Mutational analysis of a minibinder directed at prefoldin subunit 4

The target is prefoldin subunit 4 from the fungal order Pezizales, a component of the complex that delivers unfolded proteins to a chaperonin.

Target sequence: MDHTRLLSREDEPSATETTVTRADQDNINLFSSLHSSLSSLEATIEALRTERETYTDASQELELADEDELVSYKLGDAFVDLKVEKVQKLLEKQVERVEEEIEDTEKKIDERRERMDALKKVLYGKFGRSINLDV

Starting sequence of the 67-residue minibinder: SDEEEWIRRAARSVVRQWASSGNGSNFAFYFEVLVEIIDDRDGEEAEERAARALSDALRELREARRQ

The predicted pose of the binder on its target:
């Protein structure tokens, strides 16, 4: 039994066989590519949100410290000792960077969803229940 | 010196992360951060030292990929 034919028997177009054209195959491939891209973008934005929380939590903890106290700041895989005052400034810059990346990533996510929705309408309109795009 | 070593380590890490992500705006951001840290630690020629460290890290990465 083909997975693309599994659903309701009562709603299937009876006796009408739909031929898959090259354009239909391109649309199916594009939908699959968009879905993969969307999954990757959603993982990216979740990681960015966690990173932002790390910076804001660190900044909050440092509000209790003396401004002249030395703390270890991580840049990439390197650690450097800096005054709390400087670390707070750098954490603020990191939050601003991450917030911009979140905004950019949200736009990409919205664009992918919009294109996927349009493709869903085209493919379901032509193939009905013969195709499953709910992945 | 110890100052130059952490700069080189930071630059290598930044370049490696940039290469895996492909985001050019992150490279510029980390260049500016590196300059700020060097300058804050009473370092002279912060821009030149940051640029040299990043350039060296890029060269090292390219050489490693060719092998």

The site comprises two target strands (Y73, L75 and A78 to L82), the loop between them (G76 and D77), and a helical face (K86, L90, K93, Q94, R97, E100, E101 and D104). Binder helix 1 lies against the loop and second strand, while binder helix 2 spans the strands and the helix. All structures and binding changes described here are computed, not measured in the laboratory. Each variant is made from, and compared with, the current lead, initially the starting design. Mutations always refer to the binder.

(1) For binding to the target, A10E is predicted to be very harmful. Binder A10, in helix 1, only grazes target L75 and A78, and with glutamate the complex cannot be modelled reliably. A longer, charged side chain probably fits poorly beside these nonpolar residues.

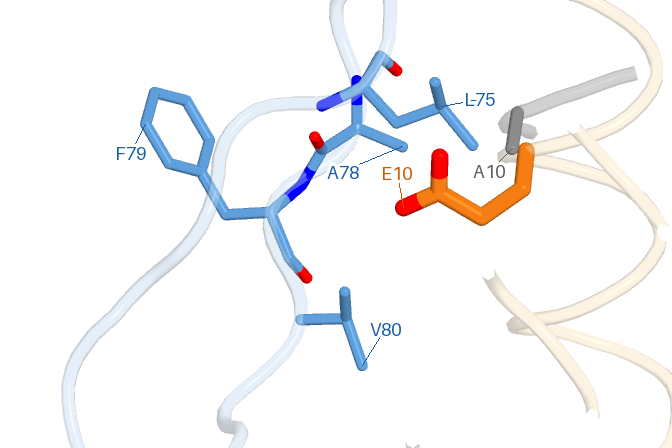
A10E overlaid on the lead's pose near target L75, A78, F79 and V80, with the old side chain gray, the new one orange and target residues blue. Dashes in these pictures mark polar contacts in a single prediction; the text counts only contacts that most of the models share.

(2) Should S13V be made, recognition of the target is expected to deteriorate sharply. Binder S13, in helix 1, rests against target G76 and D77 and hydrogen-bonds to the D77 backbone. The valine variant has no dependable pose, plausibly in part because it lacks a hydroxyl for that bond.

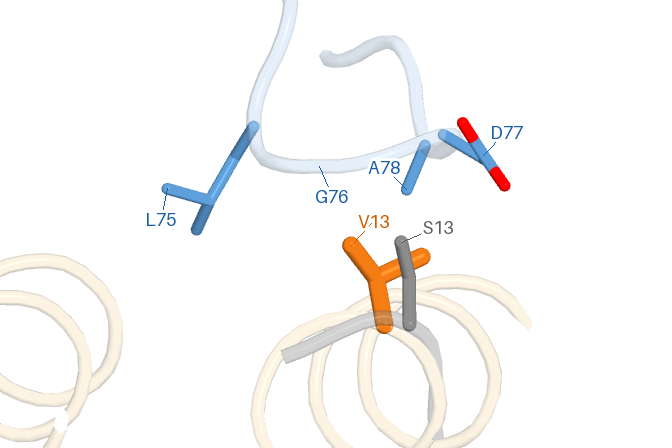
S13V overlaid on the lead's pose beside target L75, G76, D77 and A78.

(3) The predicted effect of S13T+F29M+E36F on target engagement is a large reduction. Besides altering the loop contact, it replaces two residues of binder helix 2: F29, which lies against target K93, Q94 and R97, and E36, which forms salt bridges with target K86 and K93. No reliable complex emerges, and the three effects cannot be separated.

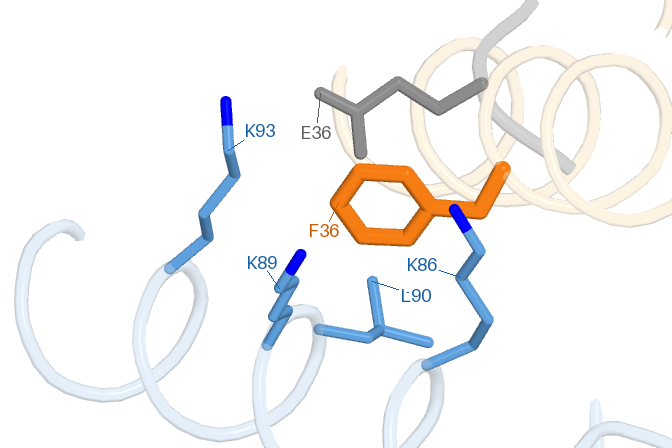
E36F with target K86, K89, L90 and K93.

(4) The W6M variant's computed affinity appears far lower than that of the current lead. Binder W6, in helix 1, sits against target V80, whereas the methionine variant cannot be placed with confidence. Hydrophobicity alone seems insufficient here, and the broad, rigid indole ring may be what matters.

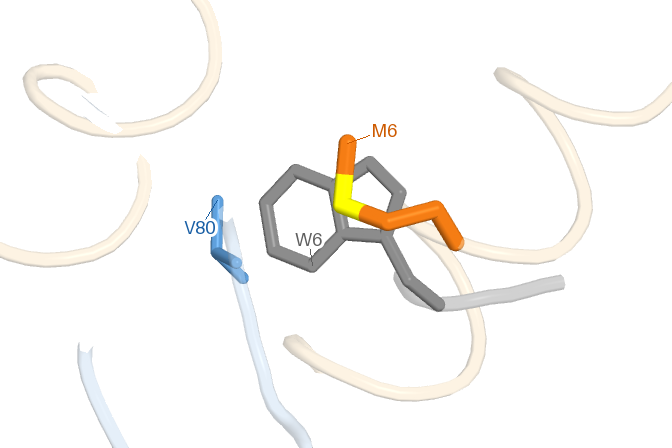
W6M with target V80.

(5) If the binder takes on S13Y, its predicted engagement is impaired. The serine's fit against target G76 and D77 gives way to an uncertain pose. Tyrosine retains a hydroxyl, but carries it on a large ring, probably too far out to make the same backbone hydrogen bond.

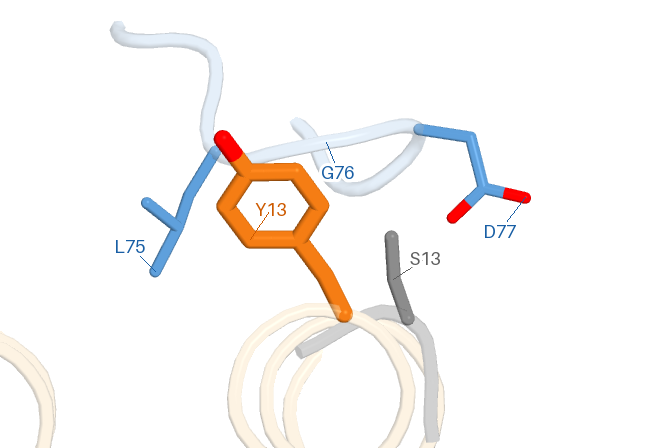
S13Y with target L75, G76 and D77.

(6) With S13N, the modelled interface is much worse than that of the current lead. Asparagine can donate hydrogen bonds, yet no convincing pose preserves the serine's bond to the target D77 backbone. The loop appears sensitive to side-chain size and geometry as well as polarity.

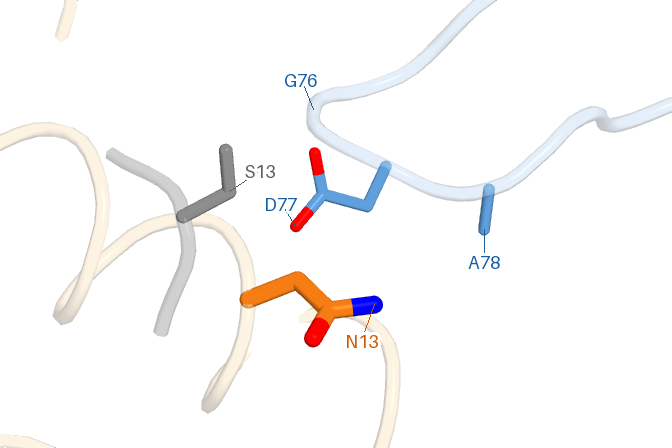
S13N with target G76, D77 and A78.

(7) For target binding, E36Y is computed to be strongly detrimental. Binder E36 pairs with target K86 and K93 and also lies along the K93 side chain, while the tyrosine variant yields no trustworthy complex. Removing a negative charge from between two lysines is the likely cost.

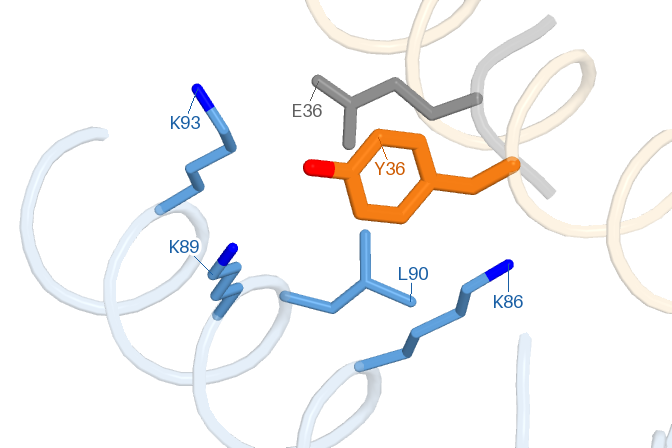
E36Y with target K86, K89, L90 and K93.

(8) Should S13Y+N23G+E36D be introduced, predicted recognition declines steeply, leaving the pose unresolved. The binder's loop residue N23 only brushes target E101, and aspartate keeps the charge of E36 with less reach toward target K86 and K93. Since S13Y is unfavorable alone, little can be inferred about the other two mutations.

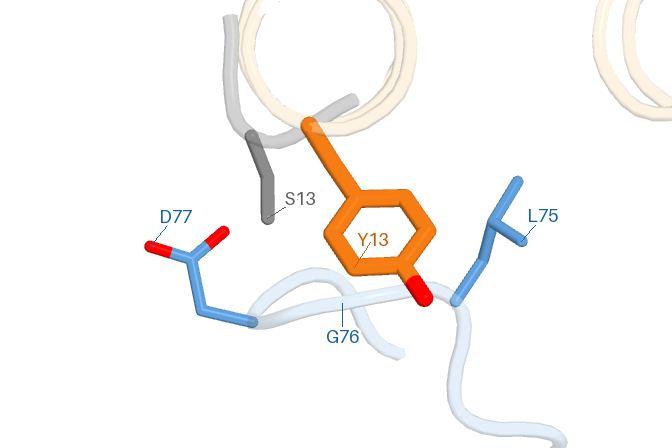
S13Y, from the triple variant, with target L75, G76 and D77.

(9) Under N26H+L34H+R41L, modelled engagement is greatly reduced. In binder helix 2, N26 hydrogen-bonds to target E101, L34 lightly touches target L75, and R41 lies across target V80 and L82 while bonding to the D81 backbone. Leucine's side chain cannot supply that last bond, but without a dependable model the loss cannot be assigned to one mutation.

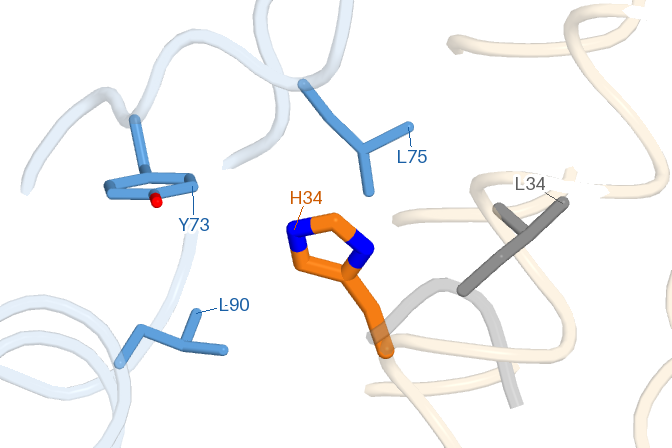
L34H with target Y73, L75 and L90.

(10) The R9K+A10E+N26D variant's predicted affinity is far below that of the current lead, and its placement is uncertain. Binder R9, in helix 1, makes only marginal contact with target D77 and A78. Aspartate at binder position 26 could repel target E101, the asparagine's partner, although A10E, damaging by itself, may suffice to explain the result.

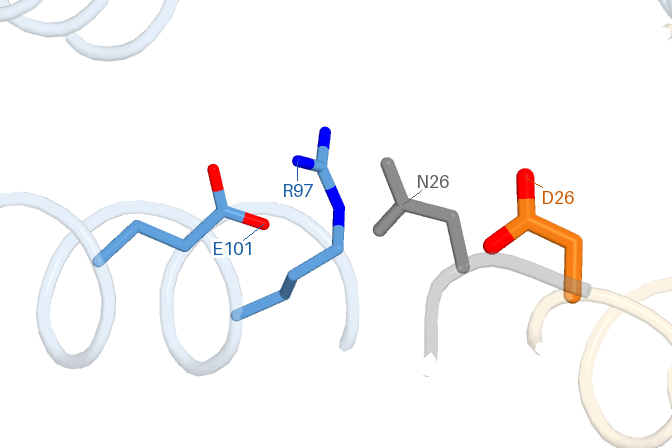
N26D with target R97 and E101.

(11) If the binder takes on S13T alone, its engagement is expected to be severely impaired. Threonine keeps the hydroxyl and adds only a methyl group, yet no reliable pose replaces the serine's contacts with target G76 and D77. The contacts do not explain so large an effect in this background.

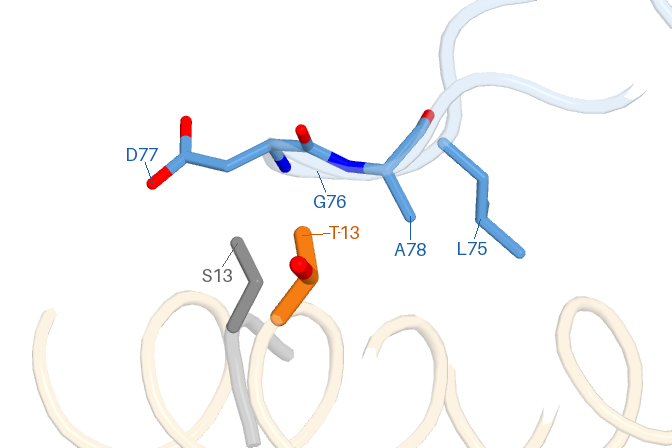
S13T overlaid on the lead's pose beside target L75, G76, D77 and A78.

(12) With D2E+V14F+L34A, the computed interface is far poorer and has no well-defined arrangement. Binder D2 and V14, both in helix 1, have no persistent target contact, and binder L34 only skims target L75. The bulky phenylalanine might disturb the binder's own helix packing, but this is not tested separately.

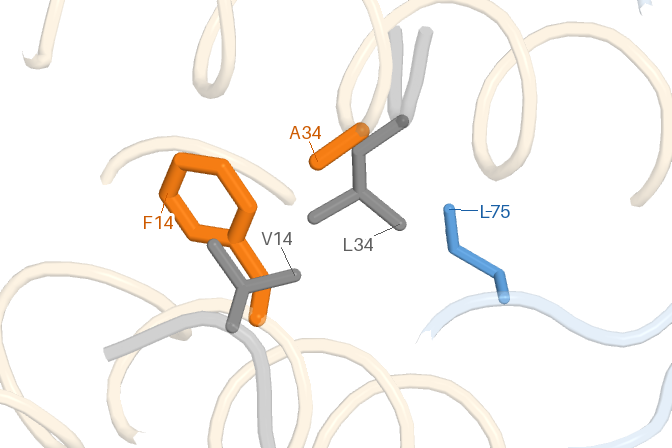
V14F and L34A overlaid on the lead's pose near target L75.

(13) For binding to the target, V33Q is predicted to be beneficial. Binder V33, in helix 2, rests only on target L75. Glutamine keeps this contact, extends to target L90, and hydrogen-bonds to target Y73 and the L90 backbone; binder L34 also settles against target L75. The longer side chain appears to suit a spot where polar groups border a hydrophobic patch, bridging the target's strand and helix. This variant becomes the current lead.

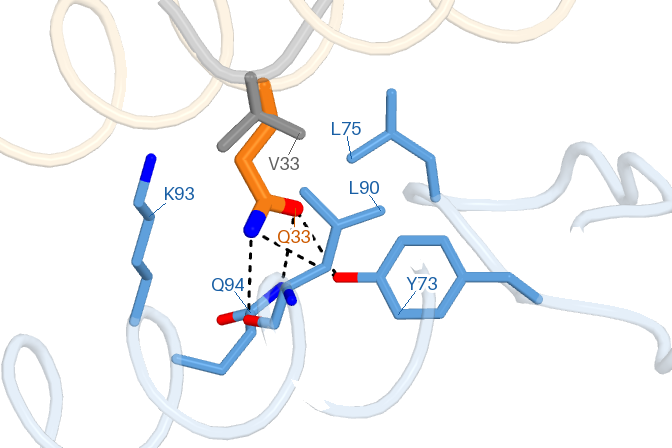
V33Q with target Y73, L75, L90, K93 and Q94.

(14) Should F29M+Y30E+R41F be made, recognition is predicted to deteriorate greatly, with no credible pose remaining. In binder helix 2, F29 covers target K93, Q94 and R97, Y30 contacts target L75, and R41 engages target V80, D81 and L82. Losing two aromatic contacts, placing a charge near leucine and removing a hydrogen-bond donor could each contribute.

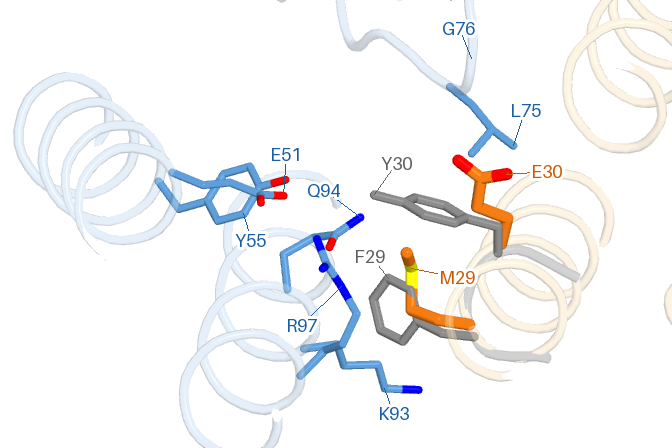
F29M and Y30E with target residues including L75, G76, K93, Q94 and R97.

(15) The computed effect of I37V on engagement is a large decrease. Binder I37, in helix 2, nests among target Y73, V80, L82 and L90. Valine is only one carbon smaller, yet the complex is no longer modelled with confidence, suggesting that this hydrophobic cluster needs to be closely filled.

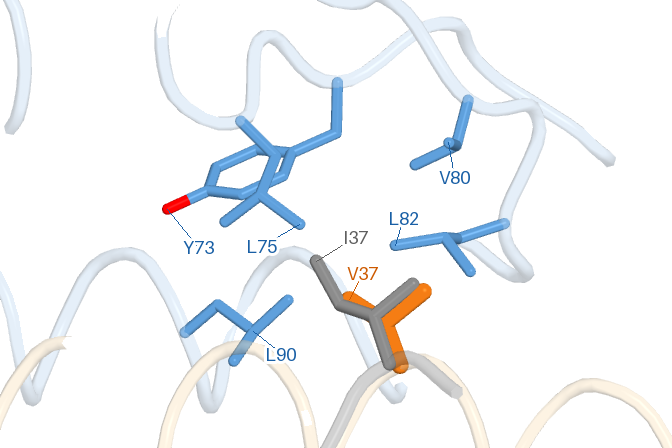
I37V with target Y73, L75, V80, L82 and L90.

(16) The N26L variant's predicted affinity appears higher than that of the current lead. In that lead, binder N26 is only loosely in touch with target R97 and E101. Leucine lies against target R97, probably using the arginine's aliphatic stem as a nonpolar surface, and binder E36 gains packing against target K86. N26L joins V33Q in the current lead.

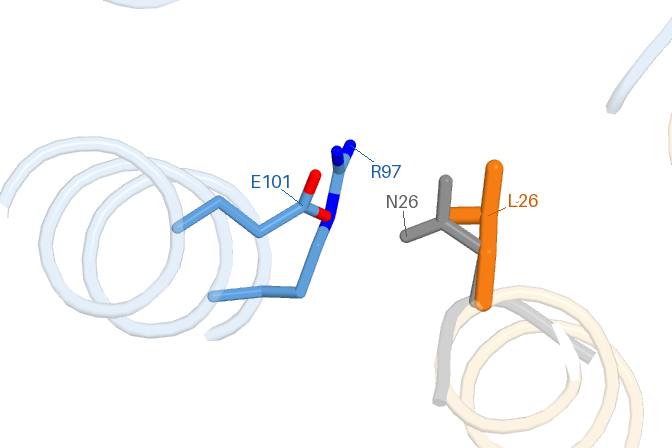
N26L with target R97 and E101.

(17) If the binder takes on L34A, its predicted engagement is essentially preserved. Alanine retains little of the leucine's contact with target L75. Elsewhere, binder A10 meets target L75, binder N23 hydrogen-bonds to target E101, and binder Q33 gains packing on target L90. Meanwhile, binder L26 loses target R97 and binder Q33 loses target Q94. These shifts may offset one another, and the current lead keeps L34.

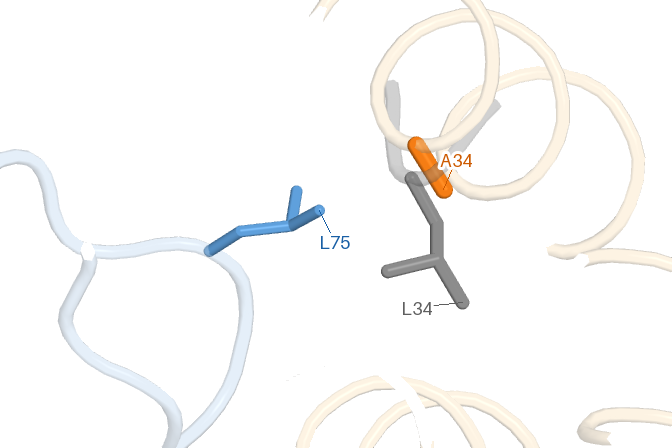
L34A with target L75.

(18) With A10S+Q33K+L34F, the modelled interface is much worse and its geometry uncertain. In the current lead, binder Q33 hydrogen-bonds to target Y73, Q94 and the L90 backbone. Lysine cannot accept hydrogen bonds and brings positive charge near target K93. However, the changes at binder A10 and L34, both beside target L75, may share responsibility.

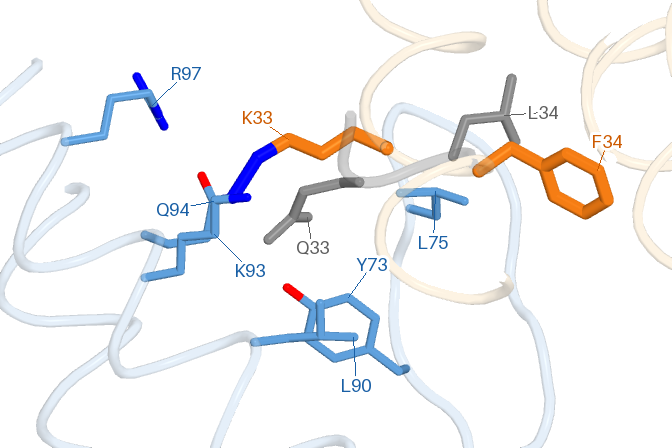
Q33K and L34F with target Y73, L75, L90, K93, Q94 and R97.

(19) For target binding, R9I+S13T+S25K is computed to be beneficial. Binder I9 keeps the packing against target D77 and A78 that R9 makes in the current lead, though not its bond to the D77 backbone. Binder T13 still contacts target G76 and bonds to that backbone, exchanging packing on D77 for a further hydrogen bond to it. In binder helix 2, S25 has no stable partner, whereas K25 forms a salt bridge with target E100. No one mutation can be credited, and the contrast with S13T alone suggests that threonine depends on its background. All three are carried forward.

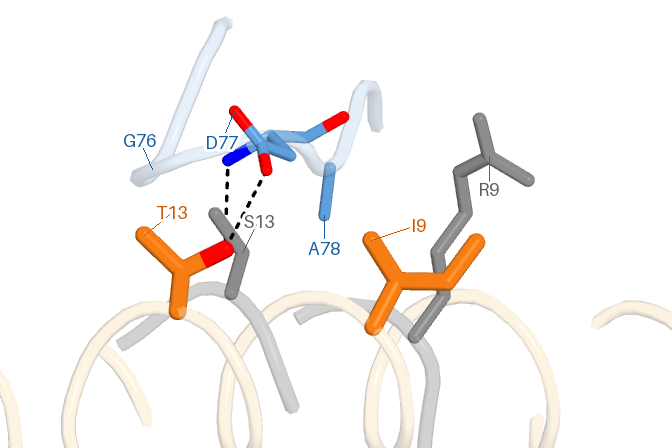
S13T and R9I with target G76, D77 and A78.

The best design overall is R9I+S13T+S25K+N26L+V33Q. Its modelled complex is confident, and it is predicted to bind far better than the starting design.

Final sequence: SDEEEWIRIAARTVVRQWASSGNGKLFAFYFEQLVEIIDDRDGEEAEERAARALSDALRELREARRQ

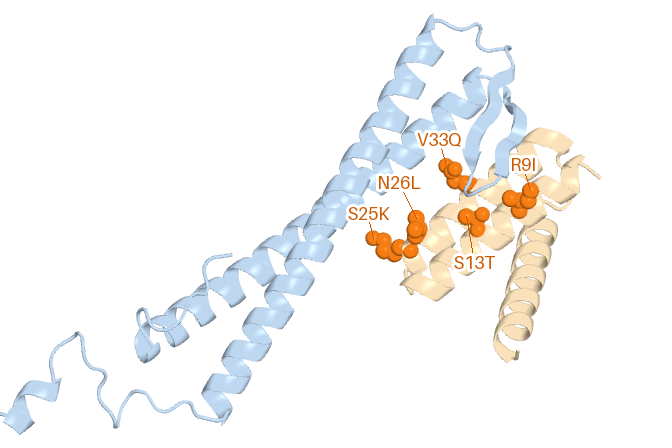
The final complex, with the target pale blue, the binder pale orange and side chains that differ from the start shown as orange spheres.

The predictions favor a binder that closely covers the target's hydrophobic strand surface, with isoleucine at binder position 37 among target Y73, V80, L82 and L90, and tryptophan at position 6 over target V80. Beside this patch, they favor glutamine at binder position 33, linking target Y73, L90 and Q94. Along the target helix, the preferred binder residues are glutamate at 36, between target K86 and K93, and leucine at 26, against target R97. At the target loop, binder position 13 suits a small hydroxyl-bearing residue: serine, or threonine in the final background.

Binder I9 and K25 are supported only in combination. Binder F29, Y30, D40 and R41 also contribute contacts but are never varied alone, while position 34 tolerates alanine. The predictions argue against shrinking binder W6 or I37, replacing the charge of E36 with an aromatic ring, placing glutamate at position 10, or putting valine, asparagine or tyrosine at position 13.